Substitutions in a minibinder against a DUF7674 protein

The target was the DUF7674 domain-containing protein from Gemmatimonas aurantiaca.

Target sequence: MLTTAEVMSKLQSIAPGFGEYWNDPENLFRADDGSFTFHGMFVEFSHYVREEFELLDEATRVQLFQFAEECAAHRQRSDTELSNAVYTCFIENLTNEPISAQIRSYLGPKSLALFDAWDNPAGPDAA

Starting binder sequence: MFSKADIIKLIERILDELENGDLRDLKVFREIEKDVKKLKYETNNEKFRRAFYKIEKLKVKIYLGTPSDDELKKIIEELVEFLKEILEELKKE

Structure prediction before any mutation:
Amino acid sequence: MLTTAEVMSKLQSIAPGFGEYWNDPENLFRADDGSFTFHGMFVEFSHYVREEFELLDEATRVQLFQFAEECAAHRQRSDTELSNAVYTCFIENLTNEPISAQIRSYLGPKSLALFDAWDNPAGPDAA
Amino acid sequence: MFSKADIIKLIERILDELENGDLRDLKVFREIEKDVKKLKYETNNEKFRRAFYKIEKLKVKIYLGTPSDDELKKIIEELVEFLKEILEELKKE
Repeated sequence: MLTTAEVMSKLQSIAPGFGEYWNDPENLFRADDGSFTFHGMFVEFSHYVREEFELLDEATRVQLFQFAEECAAHRQRSDTELSNAVYTCFIENLTNEPISAQIRSYLGPKSLALFDAWDNPAGPDAA
Repeated sequence: MFSKADIIKLIERILDELENGDLRDLKVFREIEKDVKKLKYETNNEKFRRAFYKIEKLKVKIYLGTPSDDELKKIIEELVEFLKEILEELKKE
């Protein structure tokens, strides 16, 4: 079972530039006491990826989406919050973006299923 | 190109959604999120980028623990006030 601290450490290890976004005093997702949630962490990480994707090297792109797929694959009750955060606050946030077409090829199967359901103008409720 | 009139109409739609919708309903929330994101990209404007960032913070609150009616009312009032100020500025031009 991964903690918020362990996931944050891993994200910054894969993508060191995320540290600047996370430590930005305008970051709304880190509380004044330093605490944070999986959901807040992944929203801020999605913001980082949306802004910086085109500048990331191939290894970084592959690693971050593979790690996201691993997080999304955790379906145990103790890991449901992490999986939900990846789906709702990371993958969903990467749909309907200028970079969305480029991102699609890096997604693992669980991420891709959610991505394709959401990456359309009508959203996931299209008939 | 997204005109000033298009921007005004979109802001007015978002205000209606905020006033008349239940943000706990994911369908209602997603429409608001989509509309604010559209403002962000079509205007490339710092005020709308900040509005969208606040919507993403609200998303986290909704997913982590259903906010009370008082919390939602306060958040909605702050967003409505912010959008009305922008609307007033656009209408002056």

Structures and outcomes were computed, not measured, with predicted binding changes reflecting how a model rated each mutant's interface.

The first mutant, K34M+E56R, scored far below the starting design, which remained the current lead. Binder Lys34, on helix 2, had only grazed target Pro121, whereas binder Glu56, on helix 3, had rested against target Val43 and formed a salt bridge with Arg50. The mutant could not be placed reliably on the target. Putting a positive charge near Arg50 was a plausible cause, although the two substitutions were not separated.

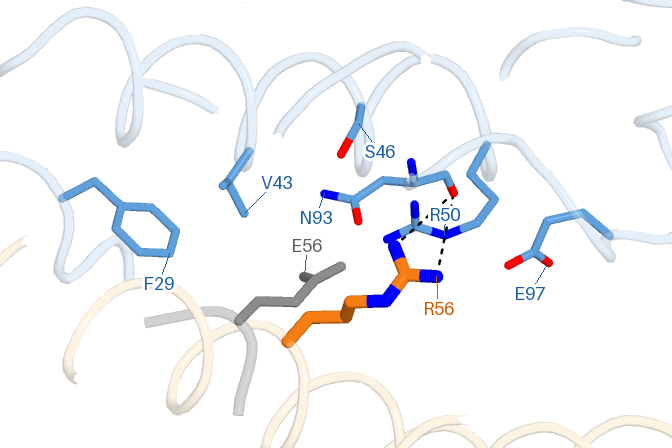
E56R near target Val43, Arg50 and Asn93, with the old side chain in gray, the new one in orange and target residues in blue. Throughout, dashed lines are the polar contacts of just the one model drawn; the text counts only contacts that most of the models share.

Y41I+V60I scored below the current lead and was dropped. Binder Tyr41 had hydrogen-bonded to target Glu97 and leaned on Pro98, while binder Val60 had sat against target Phe29, His39 and Val43. Isoleucine removed a hydroxyl at one site and added bulk at the other, but without a dependable model of the complex, neither effect could be traced.

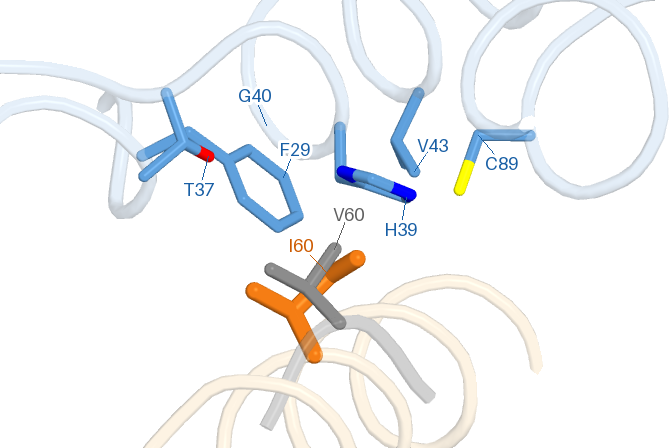
V60I among target Phe29, His39 and Val43.

F52Y+Y63L scored above the current lead and took its place. Binder residue 52 stayed peripheral, with the tyrosine just brushing target Arg50 and Asn93. Binder Leu63 kept the old tyrosine's contact with target Thr88 and added His39, suggesting that a smaller aliphatic side chain suited this spot. Elsewhere, binder Lys37 and Glu56 gained hydrogen bonds to target Asn93, and binder Phe2 met target Pro124. Both substitutions were carried forward, and neither could be credited alone.

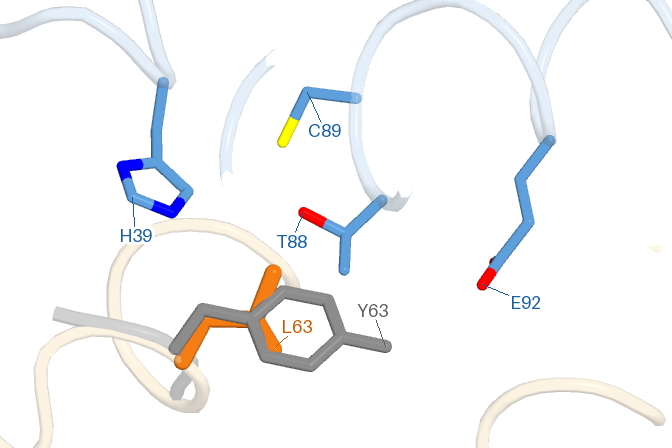
Y63L beside target His39, Thr88, Cys89 and Glu92.

With K38D+V60I, the design scored far below the current lead. Binder Lys38 had donated a hydrogen bond to the backbone of target Ala122, which aspartate could not do, and binder Val60 had nestled against target Phe29 and His39. No trustworthy arrangement emerged for the mutant. The recurrence of V60I in a setback cast suspicion on its extra bulk, though the charge reversal may also have mattered.

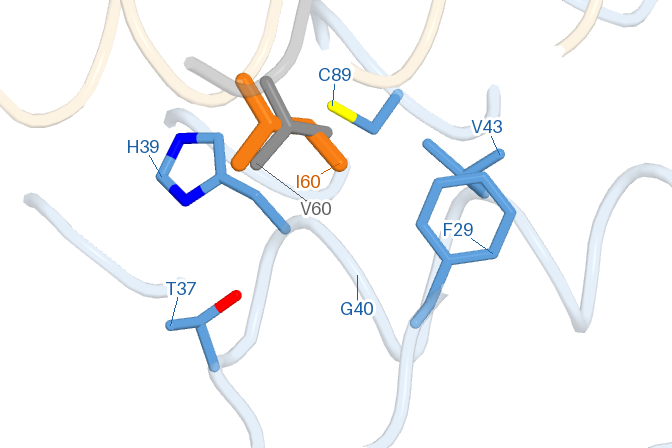
V60I with target Phe29, His39, Gly40 and Val43 around it.

R13I+Y53V scored below the current lead. Binder Tyr53 had spread across target Leu28, Phe29, Glu44 and His47, hydrogen-bonding to Glu44 and the Leu28 backbone; valine reached only Leu28. On helix 1, binder Ile13 gave up the arginine's hold on target Pro124, and binder Phe2 also lost that proline. The shrunken footprint at position 53 seemed the likelier explanation.

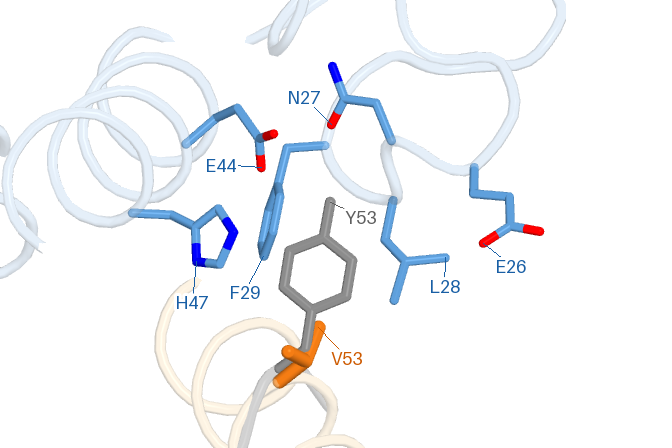
Y53V facing target Leu28, Phe29, Glu44 and His47.

The next mutant, F2M+V60A, scored far below the current lead. Binder Met2 did not maintain the phenylalanine's contact with target Pro124, and binder Ala60 retained target His39 but lost Phe29. A new salt bridge between binder Lys40 and target Glu97 did not compensate. Alanine was perhaps too small to fill the space beside these target rings.

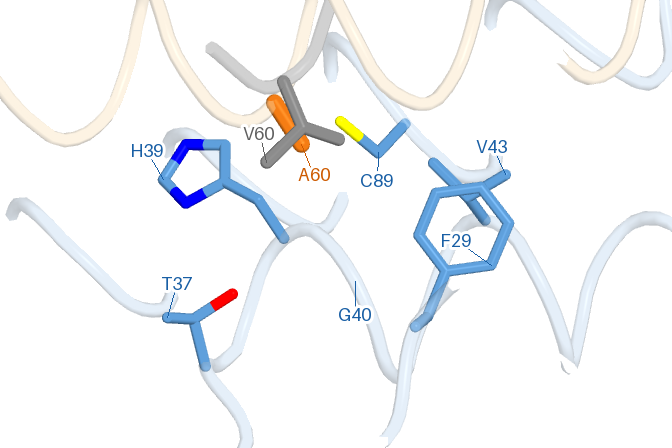
V60A next to target Phe29, His39 and Val43.

R13F+Y41W scored about level with the current lead and was not adopted. Binder Trp41 lay against target Pro98, as the tyrosine had in the lead, and binder Lys40 again paired with target Glu97. Binder residues 2 and 13 both lost contact with target Pro124. The larger ring at position 41 brought no evident advantage, and the contacts with the target's tail appeared dispensable, unless opposing effects had cancelled.

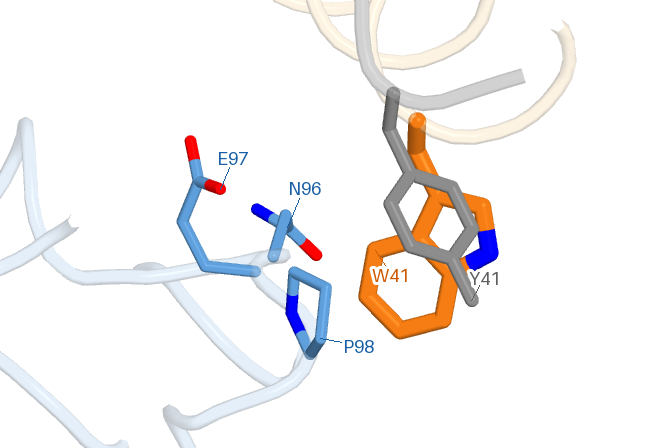
Y41W alongside target Asn96, Glu97 and Pro98.

E33L+R49K left the score essentially unchanged, so the current lead stayed. Binder Glu33 had been close to the similarly charged target Glu92, and leucine removed that potential repulsion without forming a lasting contact. Binder residue 49 had no consistent partner as either arginine or lysine. The proximity of the acidic side chains had apparently cost little.

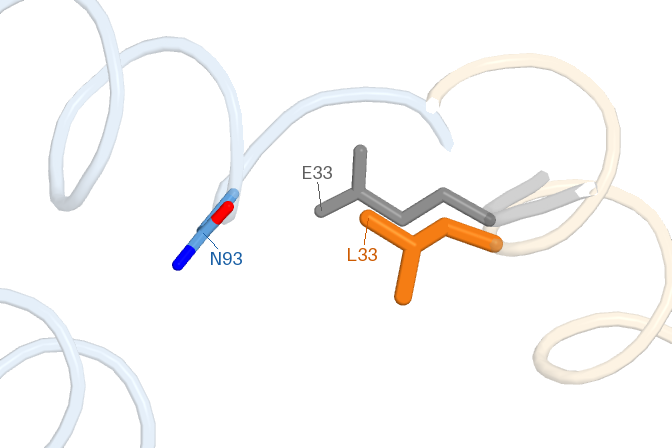
E33L near target Asn93.

Y53W+L63I scored below the current lead. Binder Trp53 still covered target Leu28, Phe29 and His47, but lost the tyrosine's interactions with Glu44 and its hydrogen bond to the Leu28 backbone. Binder Ile63 kept the leucine's target partners, His39 and Thr88. Binder Tyr52 gained a hydrogen bond to target Arg50, while binder Phe2 left target Pro124. The bulkier ring or the altered branching may have fitted less well.

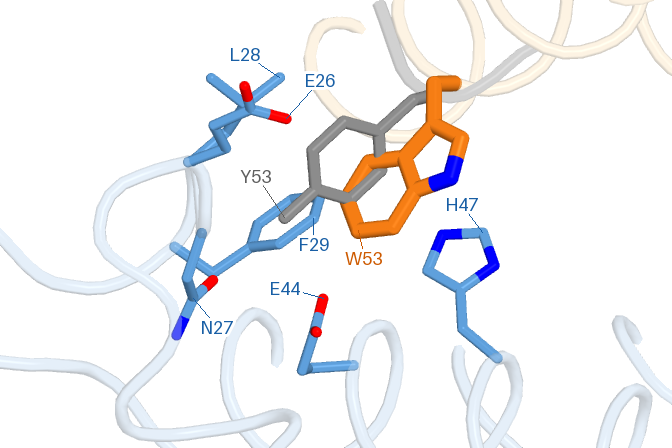
Y53W beside target Leu28, Phe29, Glu44 and His47.

On its own, V60R scored far below the current lead. Binder Val60 had offered a compact nonpolar surface to target Phe29 and His39, and with arginine the model found no convincing way to seat the binder. This single substitution showed that position 60 mattered in itself, probably because a long, charged side chain could not be accommodated there.

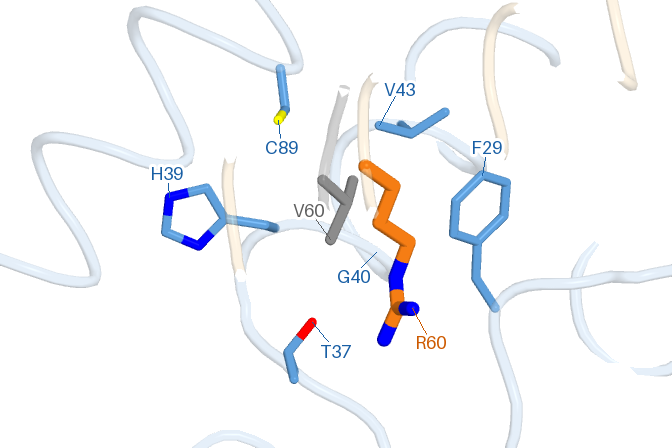
V60R laid onto the earlier design's pose, near target Phe29, His39 and Val43.

E33K+L64Y also scored far below the current lead. Binder Lys33 gained a hydrogen bond to target Asn93. Binder Tyr64 kept target His39 and hydrogen-bonded to Asn84 and Thr88, but gave up the leucine's contact with Thr37. Meanwhile, binder Leu63 lost target His39, binder Lys37 lost its bond to the target Asn93 backbone, and binder Phe2 lost target Pro124. The new hydrogen bonds seemingly could not repay the disturbance to existing contacts.

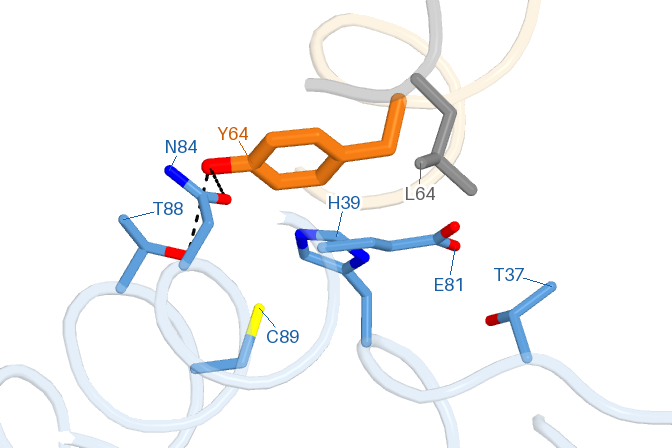
L64Y among target Thr37, His39, Asn84 and Thr88.

The single mutant R13K scored on a par with the current lead and was not retained. Binder Arg13 had touched target Pro124 and hydrogen-bonded to its backbone. Lysine did neither, and binder Phe2 came away from the proline as well. This was cleaner evidence that the target's tail around Pro124 contributed little to predicted binding.

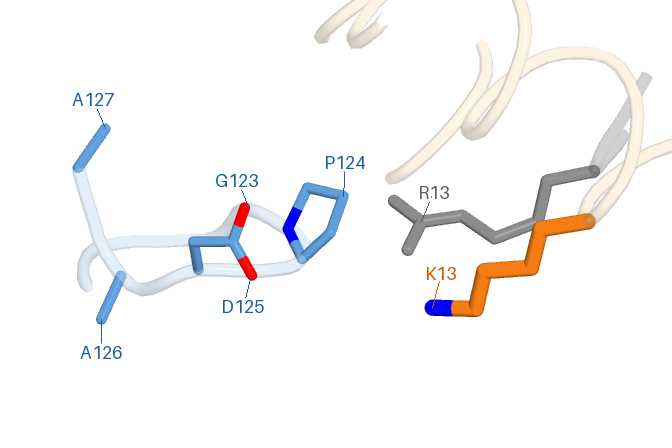
R13K near the target stretch from Gly123 to Ala127.

Combining V60I+L63M gave a mutant that scored far below the current lead. Binder Ile60 kept target Phe29 and His39 and added Val43, whereas binder Met63 held target Thr88 but lost His39. Binder Glu56 also lost its hydrogen bond to target Asn93, and binder Phe2 its contact with target Pro124. Each mutant containing Ile60 had fared poorly, consistent with crowding, but each had also carried another substitution.

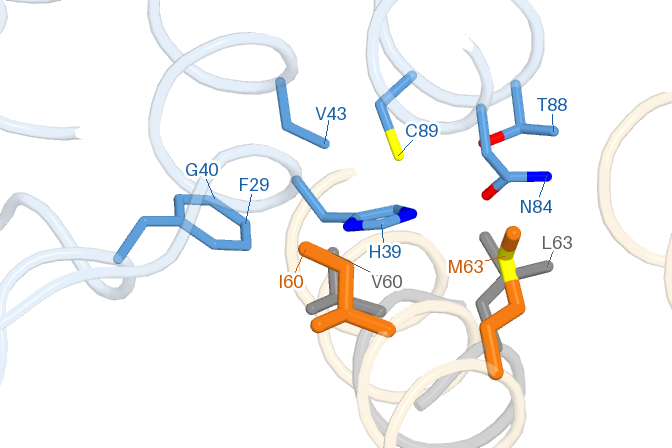
V60I+L63M against target Phe29, His39, Val43 and Thr88.

K37R scored far below the current lead. Binder Lys37 had hydrogen-bonded to the backbones of target Asn93 and Thr95, lain along Asn96 and Glu97, and formed a salt bridge with Glu97. Arginine merely skimmed this segment, and binder Phe2 again lost target Pro124. Since the charge was preserved, the site probably depended on shape: lysine's compact amino group could fit among backbone carbonyls where a broad guanidinium group apparently could not.

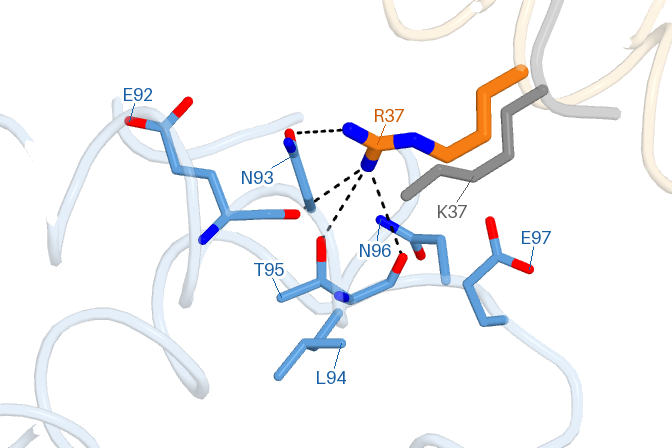
K37R beside target Asn93, Thr95, Asn96 and Glu97.

Y41N scored above the current lead and was carried forward with F52Y+Y63L. Where binder Tyr41 had simply rested on target Pro98, asparagine hydrogen-bonded to target Glu97 and the backbone of Asn96. Binder Lys40 also formed a salt bridge with target Glu97. A short polar side chain seemed to suit this loop better than a ring. The gain came despite losing the salt bridge between binder Glu56 and target Arg50, and the contact between binder Phe2 and target Pro124.

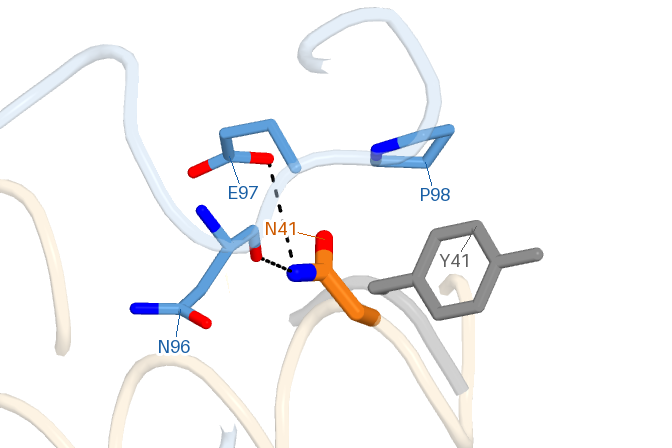
Y41N next to target Asn96, Glu97 and Pro98.

Adding K34Q+Y53M produced a mutant that scored above the current lead and replaced it. Binder Lys34 had hardly reached the target, but glutamine hydrogen-bonded to target Asn96 and settled against Pro121. Binder Met53 lay on target Phe29 and His47 without any of the tyrosine's hydrogen bonds. Binder Arg30 traded a salt bridge with target Glu92 for hydrogen bonds to the backbones of Trp118 and Asn120. Either substitution could have driven the gain. Still, the hydroxyl at position 53 was evidently not essential, so any penalty from valine or tryptophan may have involved shape.

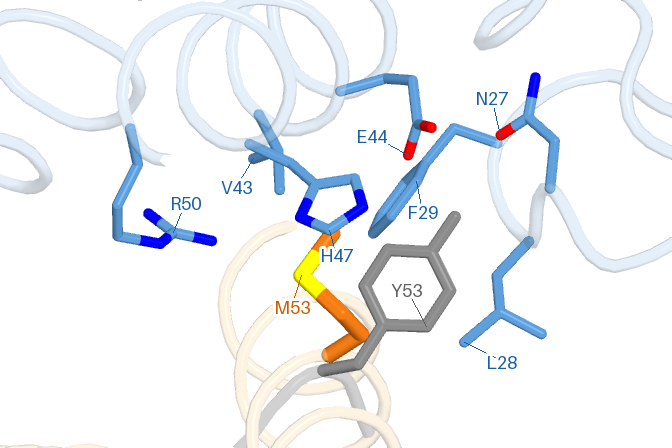
Y53M facing target Leu28, Phe29, Glu44 and His47.

E56F scored far below the current lead and was discarded. Binder Phe56 touched target Val43 and Asn93 but could not keep the glutamate's hydrogen bond to Asn93. Binder Lys59 lost its own bond to that residue, and binder Met53 lost target Phe29. The ring probably disrupted a polar network and unsettled the neighbouring packing.

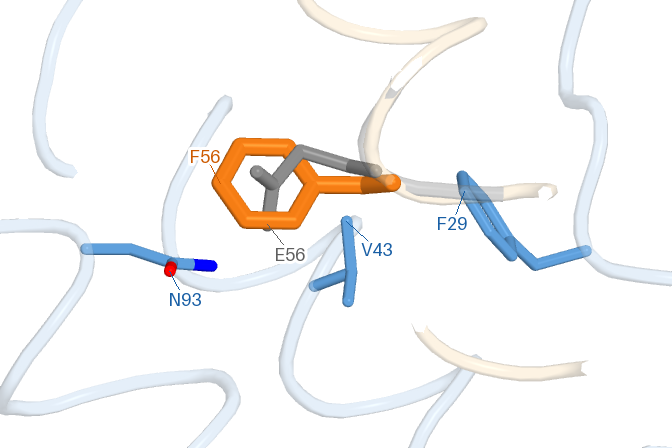
E56F among target Phe29, Val43 and Asn93.

The best design overall carried K34Q+Y41N+F52Y+Y53M+Y63L. It scored far above the starting design, and its interface was predicted with confidence.

Final binder sequence: MFSKADIIKLIERILDELENGDLRDLKVFREIEQDVKKLKNETNNEKFRRAYMKIEKLKVKILLGTPSDDELKKIIEELVEFLKEILEELKKE

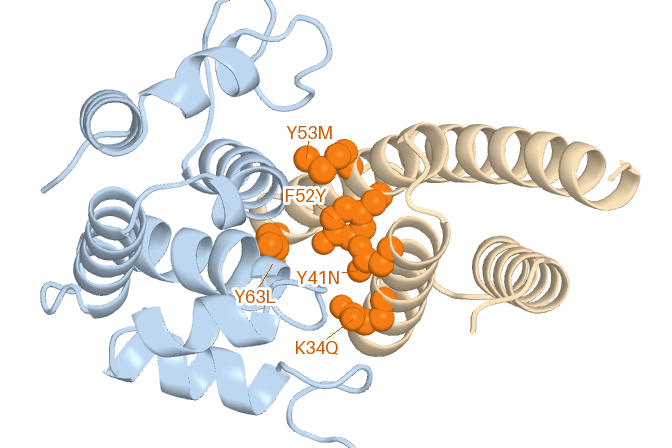
The final complex, with the target in pale blue, the binder in pale orange and side chains that differ from the start as orange spheres.

Taken together, the predictions favored a binder that met the target loop from Thr95 to Pro98 with polar side chains on helix 2. The clearest preferences were lysine at binder position 37, reaching the target backbone and Glu97, and asparagine at position 41. Binder Gln34, Lys40 and Arg30 supplied further contacts, though their individual contributions were not isolated.

On helix 3, the predictions favored binder Glu56 hydrogen-bonding to target Asn93 alongside binder Lys59, with modestly sized nonpolar residues nearby. These were binder Met53 against target Phe29 and His47, and binder Val60, Leu63 and Leu64 around target His39. Much of the evidence for these nonpolar choices came from paired substitutions, but every mutant that replaced Val60 scored lower.

The clearest things to avoid in the binder were arginine at position 37 or 60 and phenylalanine at 56. With less certainty, the predictions also disfavored arginine at 56, alanine or isoleucine at 60, valine or tryptophan at 53, and tyrosine at 64. Contacts with target Pro124 appeared to add little, and neither a conserved charge nor an extra hydrogen bond ensured good predicted binding when the surrounding fit was disturbed.